The binder covered a patch of a bacterial DUF5615 domain-containing protein where helices, strands and the C-terminal loop come together, presenting nonpolar side chains mixed with acidic ones. The binder was a nanobody, numbered here sequentially and not by an antibody scheme. All structures and outcomes below came from a prediction model, and real binding may differ.

Target sequence: MKIWVDAQLPPTLASWLTETFGLEASALRDLGLRDAQDMEIFGAARAENVVIITKDSDFIDLVCRLGSPPQILWLTCGNVTNRNLRKLLMATLPNALEQLQQGEMIVEITNTP

Starting nanobody: EVQLLESGGGLVQPGGSLRLSCAASGFTFSNFFMSWVRQAPGKGPEWVSGINGRGRHPYYAASVKGRFTISRDNSKNTLYLQMNSLRAEDTAVYYCARPSRGYYRDGFAPRGQGTLVTVSS

Backbone model:
Amino acid sequence: MKIWVDAQLPPTLASWLTETFGLEASALRDLGLRDAQDMEIFGAARAENVVIITKDSDFIDLVCRLGSPPQILWLTCGNVTNRNLRKLLMATLPNALEQLQQGEMIVEITNTP
Amino acid sequence: EVQLLESGGGLVQPGGSLRLSCAASGFTFSNFFMSWVRQAPGKGPEWVSGINGRGRHPYYAASVKGRFTISRDNSKNTLYLQMNSLRAEDTAVYYCARPSRGYYRDGFAPRGQGTLVTVSS
């Protein structure tokens, strides 16, 4: 499972995901896609069959209209500190990864019950 | 076992309205993005609308935006589609689905049996 971290997320999140979960994770800036339009990012992500981690609802609209791949890990937790984001992911990411592995097109992570 | 049961289809004249319902069971409904998909006779499936698990972020295909409203009631495990200003091209079997990769051709699992909407004068 390859994971791409959207530019709106902390730049160190990709390395943290690799270190903490053993995931193959890359930040969009490290792929030369930091300033690319959403459609260009989506097309590249489809070609690589990746999961995009994003807060951006535009990727939800794209995957609904154009289909998977890519799959979307959608963060709806609002503005949180990097510490609180990592704490949330420690608690929620194992189940979210299982859902993605089973074929869910969109998996939402939120910090509200 | 995941089960989805669509209802509310029927025959309606152009410009009319219908409300579709989908009763869900066998999974924690509020945790899942849900969609309506339709399949016209002799055509492949077409995504119509989707909504997040909490019901706060609705999405629509361009062909239905402004005419259709998706909603959900998580206390009743029910997904809805309010269809207004219906047109002949809206005639299809409508399915409730949890979207999956490999999606709209063969990958609508789980989905129900569908409910037929016919728009004809």
């Amino acid at each position: 499972m390859k994971i791409w971290v959207d530019a709106q997320l902390p730049p160190t999140l990709a390395s943290w995901l690799t270190e903490t979960f053993g995931l193959e994770a890359s930040a969009l800036r490290d792929l030369g896609l930091r300033d690319a339009q959403d459609m260009e990012i989506f097309g590249a992500a489809r070609a690589e069959n990746v999961v995009i981690i994003t807060k951006d609802s535009d990727f939800i609209d794209l995957v609904c209209r154009l289909g998977s791949p890519p799959q979307i890990l959608w963060l709806t937790c609002g503005n949180v500190t990097n510490r609180n984001l990592r704490k949330l992911l420690m608690a929620t990411l194992p189940n979210a990864l299982e859902q993605l592995q089973q074929g869910e097109m969109i998996v939402e992570i939120t910090n509200t019950p | 076992e995941v089960q989805l049961l669509e209802s509310g289809g029927g025959l309606v004249q152009p410009g009319g309205s219908l409300r579709l319902s989908c009763a869900a069971s066998g999974f924690t409904f509020s945790n899942f993005f849900m969609s309506w998909v339709r399949q016209a006779p002799g055509k492949g499936p077409e995504w119509v609308s989707g909504i997040n698990g909490r019901g706060r972020h609705p999405y629509y295909a361009a062909s239905v935006k402004g005419r259709f409203t998706i909603s959900r009631d998580n206390s009743k495990n029910t997904l809805y589609l309010q269809m207004n200003s219906l047109r002949a091209e809206d005639t299809a079997v409508y399915y409730c689905a949890r979207p999956s990769r490999g999606y709209y051709r063969d990958g609508f699992a789980p989905r129900g049996q569908g409910t037929l909407v016919t728009v004809s004068s």

At the start, the nanobody's F33 lay against target I60, C64 and I106, and its framework W47 against C64 and R65. CDR2 covered target W74 and reached the C-terminus, while CDR3 ran along target G103 to M105. Each variant was made from the template, meaning the best design up to that point.

## Variant 1: R101A+Y103G

In CDR3, R101 rested on target Q71 and G103 and hydrogen-bonded to the backbones of Q101 and G103. The binder's Y103 had no consistent partner. The pair was predicted to be very harmful, and the nanobody could not be placed reliably. Lost arginine contacts or a floppier loop could have been responsible.

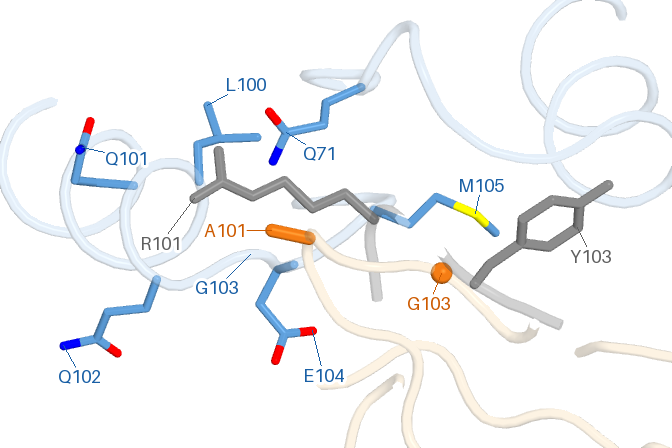
R101A+Y103G overlaid on the template's pose near target Q71, Q101 and G103, with old side chains gray, new ones orange and target residues blue. The close-ups each come from a single predicted structure, whose polar contacts are dashed; only those that persist from model to model count as bonds in the text.

## Variant 2: F32Y+S100V

F32 in CDR1 touched target E104, and S100 in CDR3 grazed target G103 and M105. The variant came out ahead in the prediction and became the template. Y32 reached target Q99 as well as E104, and V100 settled against target G103. Elsewhere, R54 gained hydrogen bonds to target T110 and T112, and R101 met target S68. The slightly larger side chains probably fitted more closely, though neither can be credited alone.

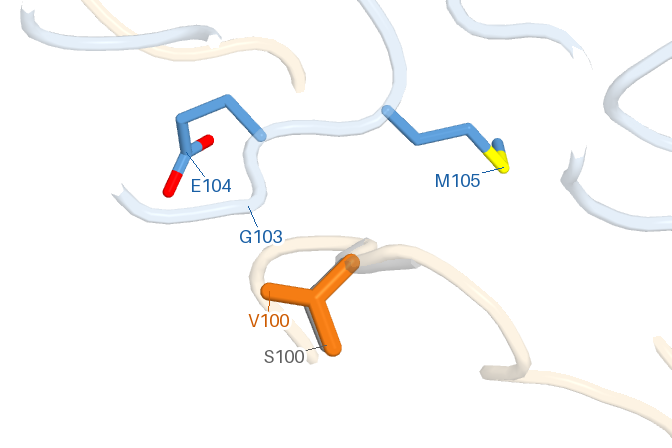
S100V beside target G103, E104 and M105.

## Variant 3: V100S+R101A

V100 lay against target G103, while R101 touched target S68 and Q71 and paired with the G103 backbone. The calculation strongly disfavored the variant and gave no dependable binding mode. Trimming two neighboring side chains may have left CDR3 poorly supported on the target loop.

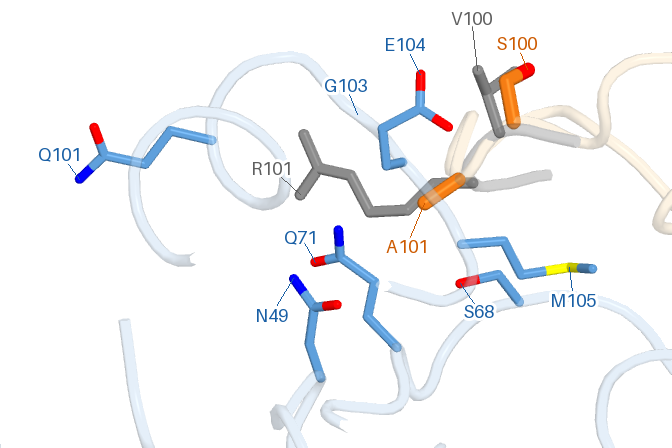
V100S+R101A with target S68, Q71, Q101 and G103.

## Variant 4: Y32T+F33D

Y32 contacted target Q99 and E104, and F33 covered target I60, C64 and I106. These substitutions were predicted to diminish binding greatly, leaving the complex uncertain. Aspartate would put a charge against nonpolar surface, a likely penalty, and threonine lacks tyrosine's reach.

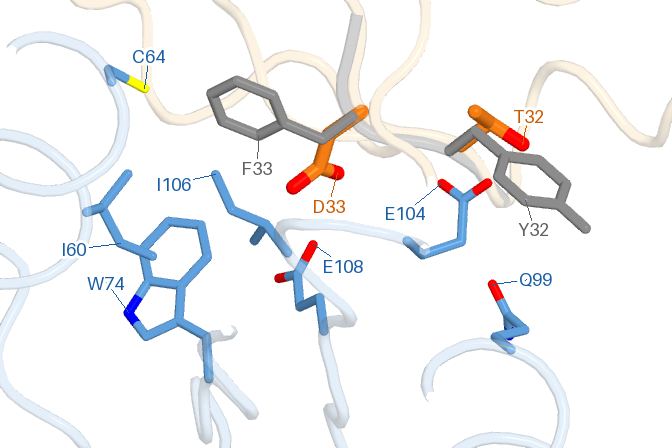
Y32T+F33D overlaid on the template's pose near target I60, C64, Q99, E104 and I106.

## Variant 5: R98Y+Y104I

In CDR3, R98 formed a salt bridge with target E104, and Y104 leaned on target C64 and G67. The variant came out far behind in the prediction, with no trustworthy placement. Losing the charge pair, the flat ring at position 104, or both could explain this.

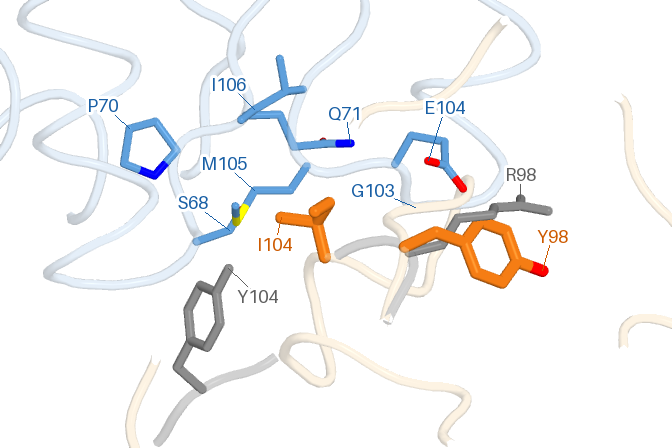
R98Y+Y104I overlaid on the template's pose near target S68, E104 and M105.

## Variant 6: Y59H+P99L

Y59 in CDR2 touched target S57, I60 and W74. P99 in CDR3 lay against target M105 and shared a backbone hydrogen bond with it. The pair was predicted to boost binding greatly and was carried forward. Both new residues kept those contacts, and H59 added a hydrogen bond to target D61. F33 gained target W74, while R54 lost its bond to target T110 and R101 left target S68. Histidine may have suited the acidic neighbor, and leucine may have relaxed the loop while keeping it nonpolar.

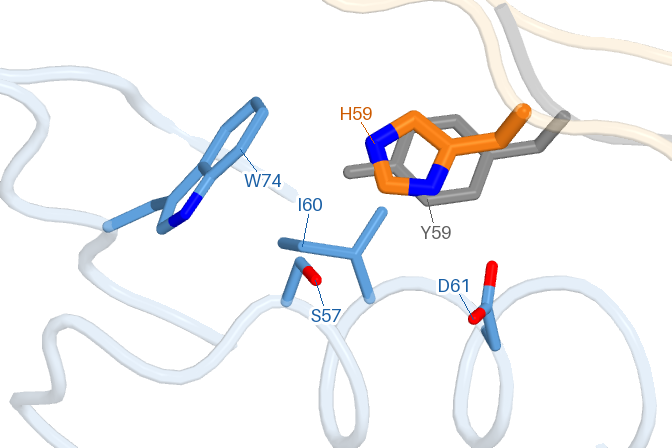
Y59H among target S57, I60, D61 and W74.

## Variant 7: R54M+R98K

R54 in CDR2 only brushed target T110, T112 and P113 in this template, and R98 paired with target E104. The change was strongly disfavored by the calculation, which found no clear docking. Lysine keeps the charge, so arginine's length and forked hydrogen-bonding tip may have mattered at position 98, though R54M could also have contributed.

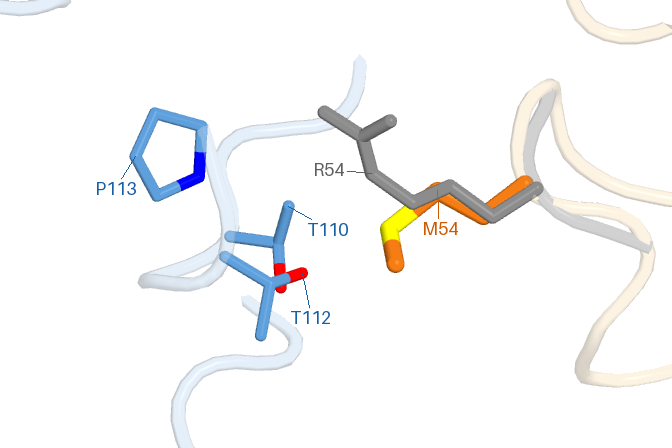
R54M overlaid on the template's pose beside target T110, T112 and P113.

## Variant 8: P58T

P58 in CDR2 made no lasting contact with the target. Its replacement was predicted to be helpful and joined the template. T58 made no lasting contact either, so the contacts did not explain the gain. An effect on backbone flexibility was one possibility.

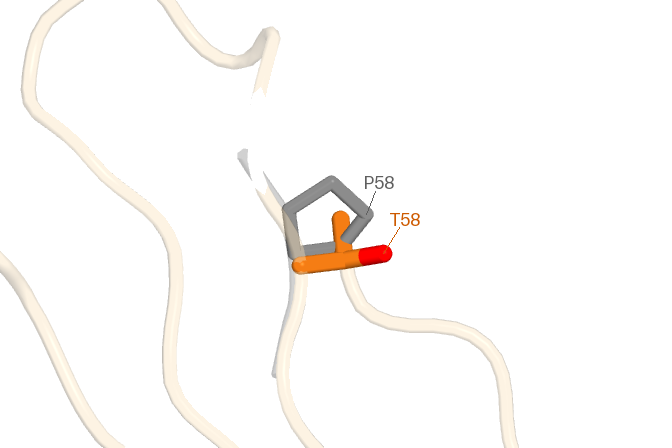
P58T, with no target residue near enough to draw.

## Variant 9: R54N

R54 now lay along target T110, T112 and P113, hydrogen-bonding to the last two. Asparagine was predicted to be harmless but no better, so the template kept arginine. N54 only skimmed target T112 and P113, suggesting that these bonds to the chain's end were worth little.

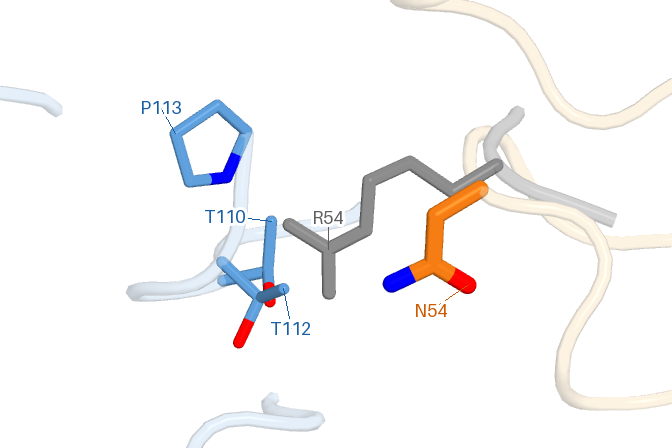
R54N beside target T110, T112 and P113.

## Variant 10: R56L+R98N

R56 in CDR2 hydrogen-bonded to the backbone of target P113, and R98 bridged to target E104. This variant fell far behind in the prediction and had no well-defined position on the target. Since contacts with the C-terminus had seemed dispensable in variant 9, the missing salt bridge was the likelier cause.

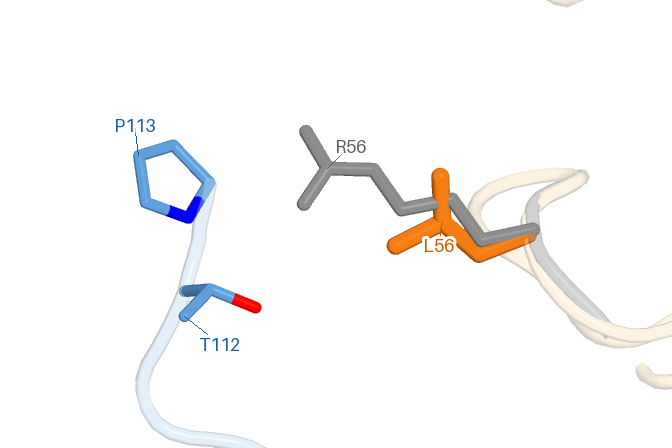
R56L overlaid on the template's pose near target T112 and P113.

## Variant 11: F33I+R101H

F33 contacted target I60, C64, W74 and I106, while R101 held the backbones of target Q101 and G103. The substitutions were predicted to be very harmful, and no reliable complex emerged. Isoleucine, although nonpolar, may not have filled the ring's space, and histidine may have been too short to stand in for arginine.

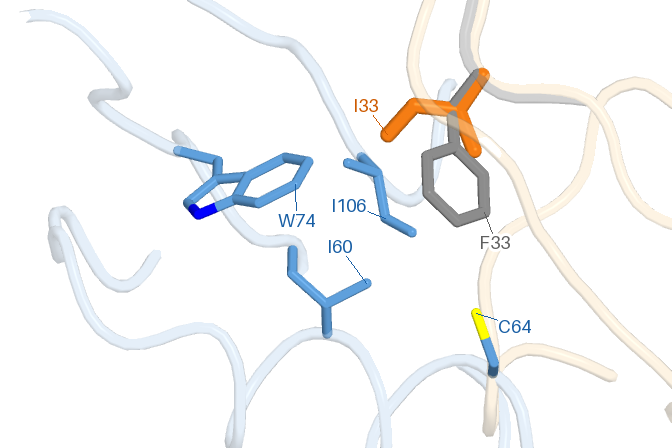
F33I overlaid on the template's pose among target I60, C64, W74 and I106.

## Variant 12: G53D+Y104F

G53 in CDR2 lightly touched target E108. Y104 lay on target G67 and M105 and hydrogen-bonded to the C64 backbone. The calculation heavily disfavored the pair and left its placement unresolved. Aspartate may have been repelled by target E108, and phenylalanine lacks the hydroxyl that presumably made the hydrogen bond.

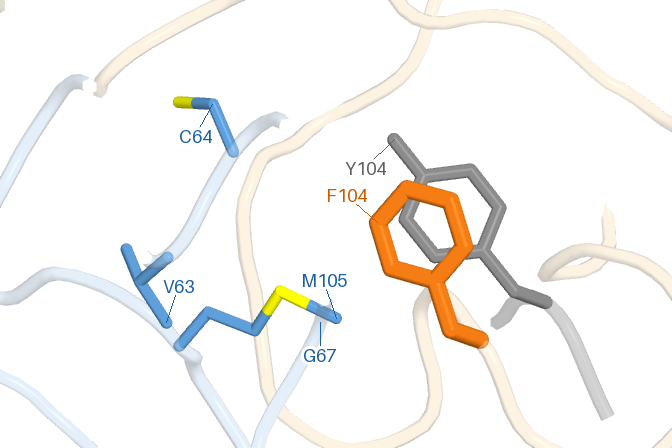
Y104F overlaid on the template's pose near target C64, G67 and M105.

## Variant 13: R56Y+R98L

R56 bonded to the backbone of target P113, and R98 paired with target E104. Replacing them was predicted to diminish binding sharply. The nanobody still docked, but neither new residue engaged the target steadily. L99 also lost target C64, and V100 lost target G103 and E104, so the salt bridge may have helped seat the neighboring part of CDR3.

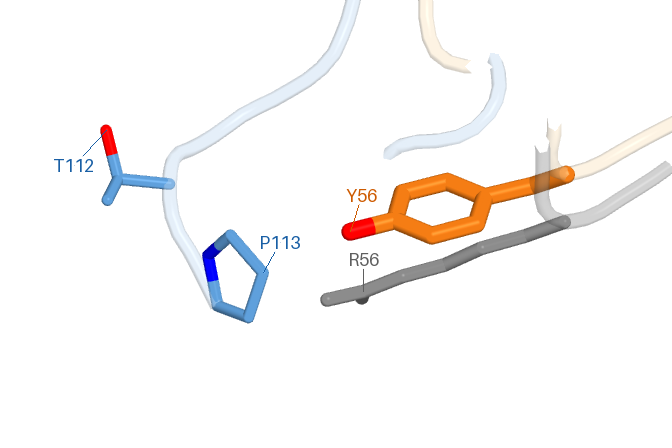
R56Y near target T112 and P113.

## Variant 14: L99S

L99 pressed against target C64 and M105 and paired with the M105 backbone. Serine came out far behind in the prediction. S99 hydrogen-bonded to that backbone but lost the nonpolar contacts. V100 also came away from target G103 and E104, and R101 lost its bond to target Q101. This single substitution suggested that leucine's bulk anchored the loop.

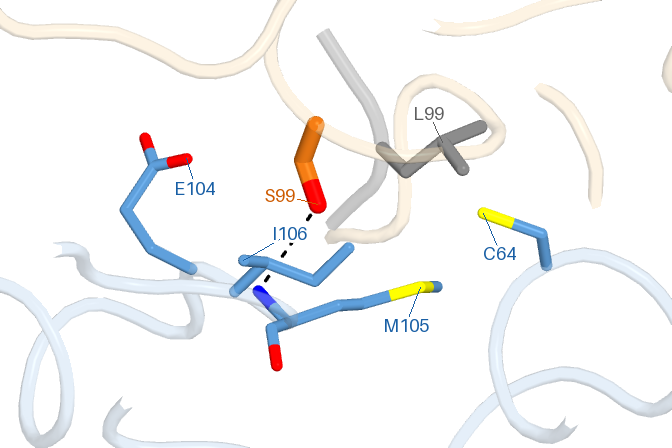
L99S with target C64, E104, M105 and I106.

## Variant 15: H59Y+L99G

H59 touched target I60 and hydrogen-bonded to D61, while L99 sat on target C64 and M105. The pair was predicted to be very harmful. Y59 contacted target I60, D61 and C64 without the hydrogen bond, and G99 merely grazed target E104. The nanobody shifted, with V100 moving onto target C64, M105 and I106, and F33 leaving target W74. Valine seemed to be filling the space vacated by leucine, at the expense of the original fit.

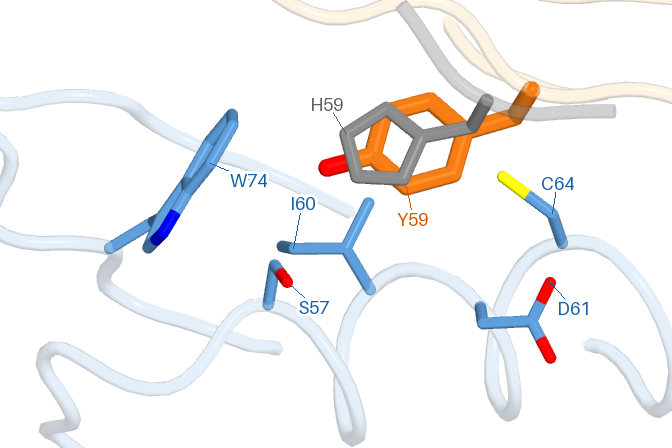
H59Y among target I60, D61, C64 and W74.

## Variant 16: H59Y+R101A

H59 bonded to target D61, and R101 to the backbones of target Q101 and G103. The calculation strongly disfavored this variant. Y59 touched target I60 and D61 without a hydrogen bond, and A101 kept only the backbone pairing with target G103. R54 also lost packing against target T112, as did V100 against target E104. The missing hydrogen bonds were plausible causes, but their effects could not be separated.

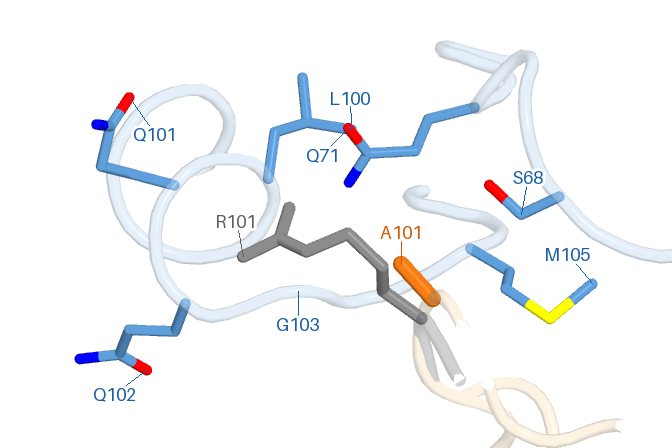
R101A near target Q71, Q101 and G103.

## Variant 17: F33M+V100G

F33 covered target I60, C64, W74 and I106, and V100 rested on target G103 and E104. The variant came out far behind in the prediction, without a credible bound arrangement. Flexible methionine may have replaced the ring poorly, while glycine would remove valine's packing and could loosen CDR3.

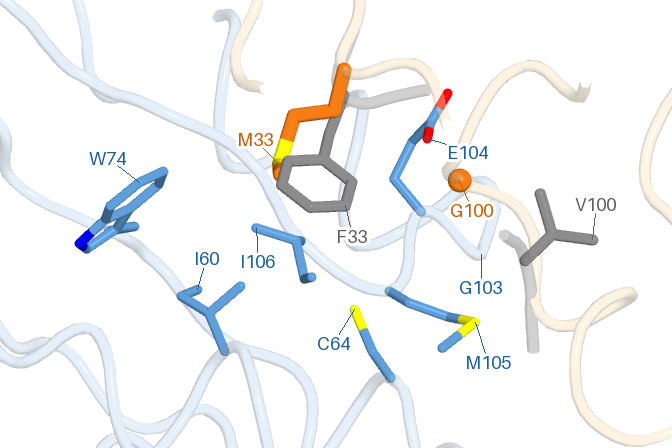
F33M+V100G with target I60, C64, W74, G103, E104 and I106.

## The best design and what the target favored

The best design was variant 8, carrying F32Y+P58T+Y59H+P99L+S100V. It came out far ahead of the starting nanobody in the prediction, with a confidently modelled interface.

Final sequence: EVQLLESGGGLVQPGGSLRLSCAASGFTFSNYFMSWVRQAPGKGPEWVSGINGRGRHTHYAASVKGRFTISRDNSKNTLYLQMNSLRAEDTAVYYCARLVRGYYRDGFAPRGQGTLVTVSS

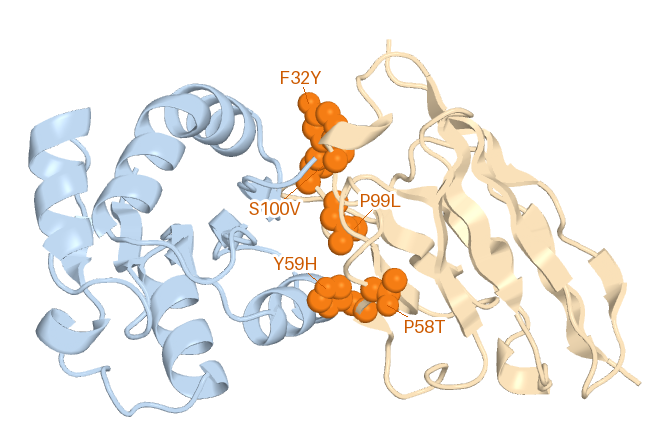
The final complex, with the target pale blue, the binder pale orange and side chains that differ from the start as orange spheres.

The predictions favored nonpolar cover over target I60, C64, W74, M105 and I106, supplied chiefly by an aromatic ring at binder position 33 and a bulky aliphatic side chain at 99. Y32 and V100 together extended the fit along target Q99, G103 and E104. The binder's W47, N52 and H57 also lay in the interface but were never varied.

Around this core, the predictions favored matched polar partners: arginine at 98 for target E104, histidine at 59 for target D61, and arginine at 101 and tyrosine at 104 for the target's backbone. These preferences, like that for F33, were inferred from paired substitutions. Single substitutions showed only that leucine was strongly favored over serine at 99, that threonine was favored over proline at 58, and that position 54 tolerated asparagine.

By the same calculations, the changes to avoid were small or polar residues at 99, loss of the ring at 33, replacement of R98 or R101, new glycines in CDR3, and acidic side chains facing the nonpolar patch or target E108.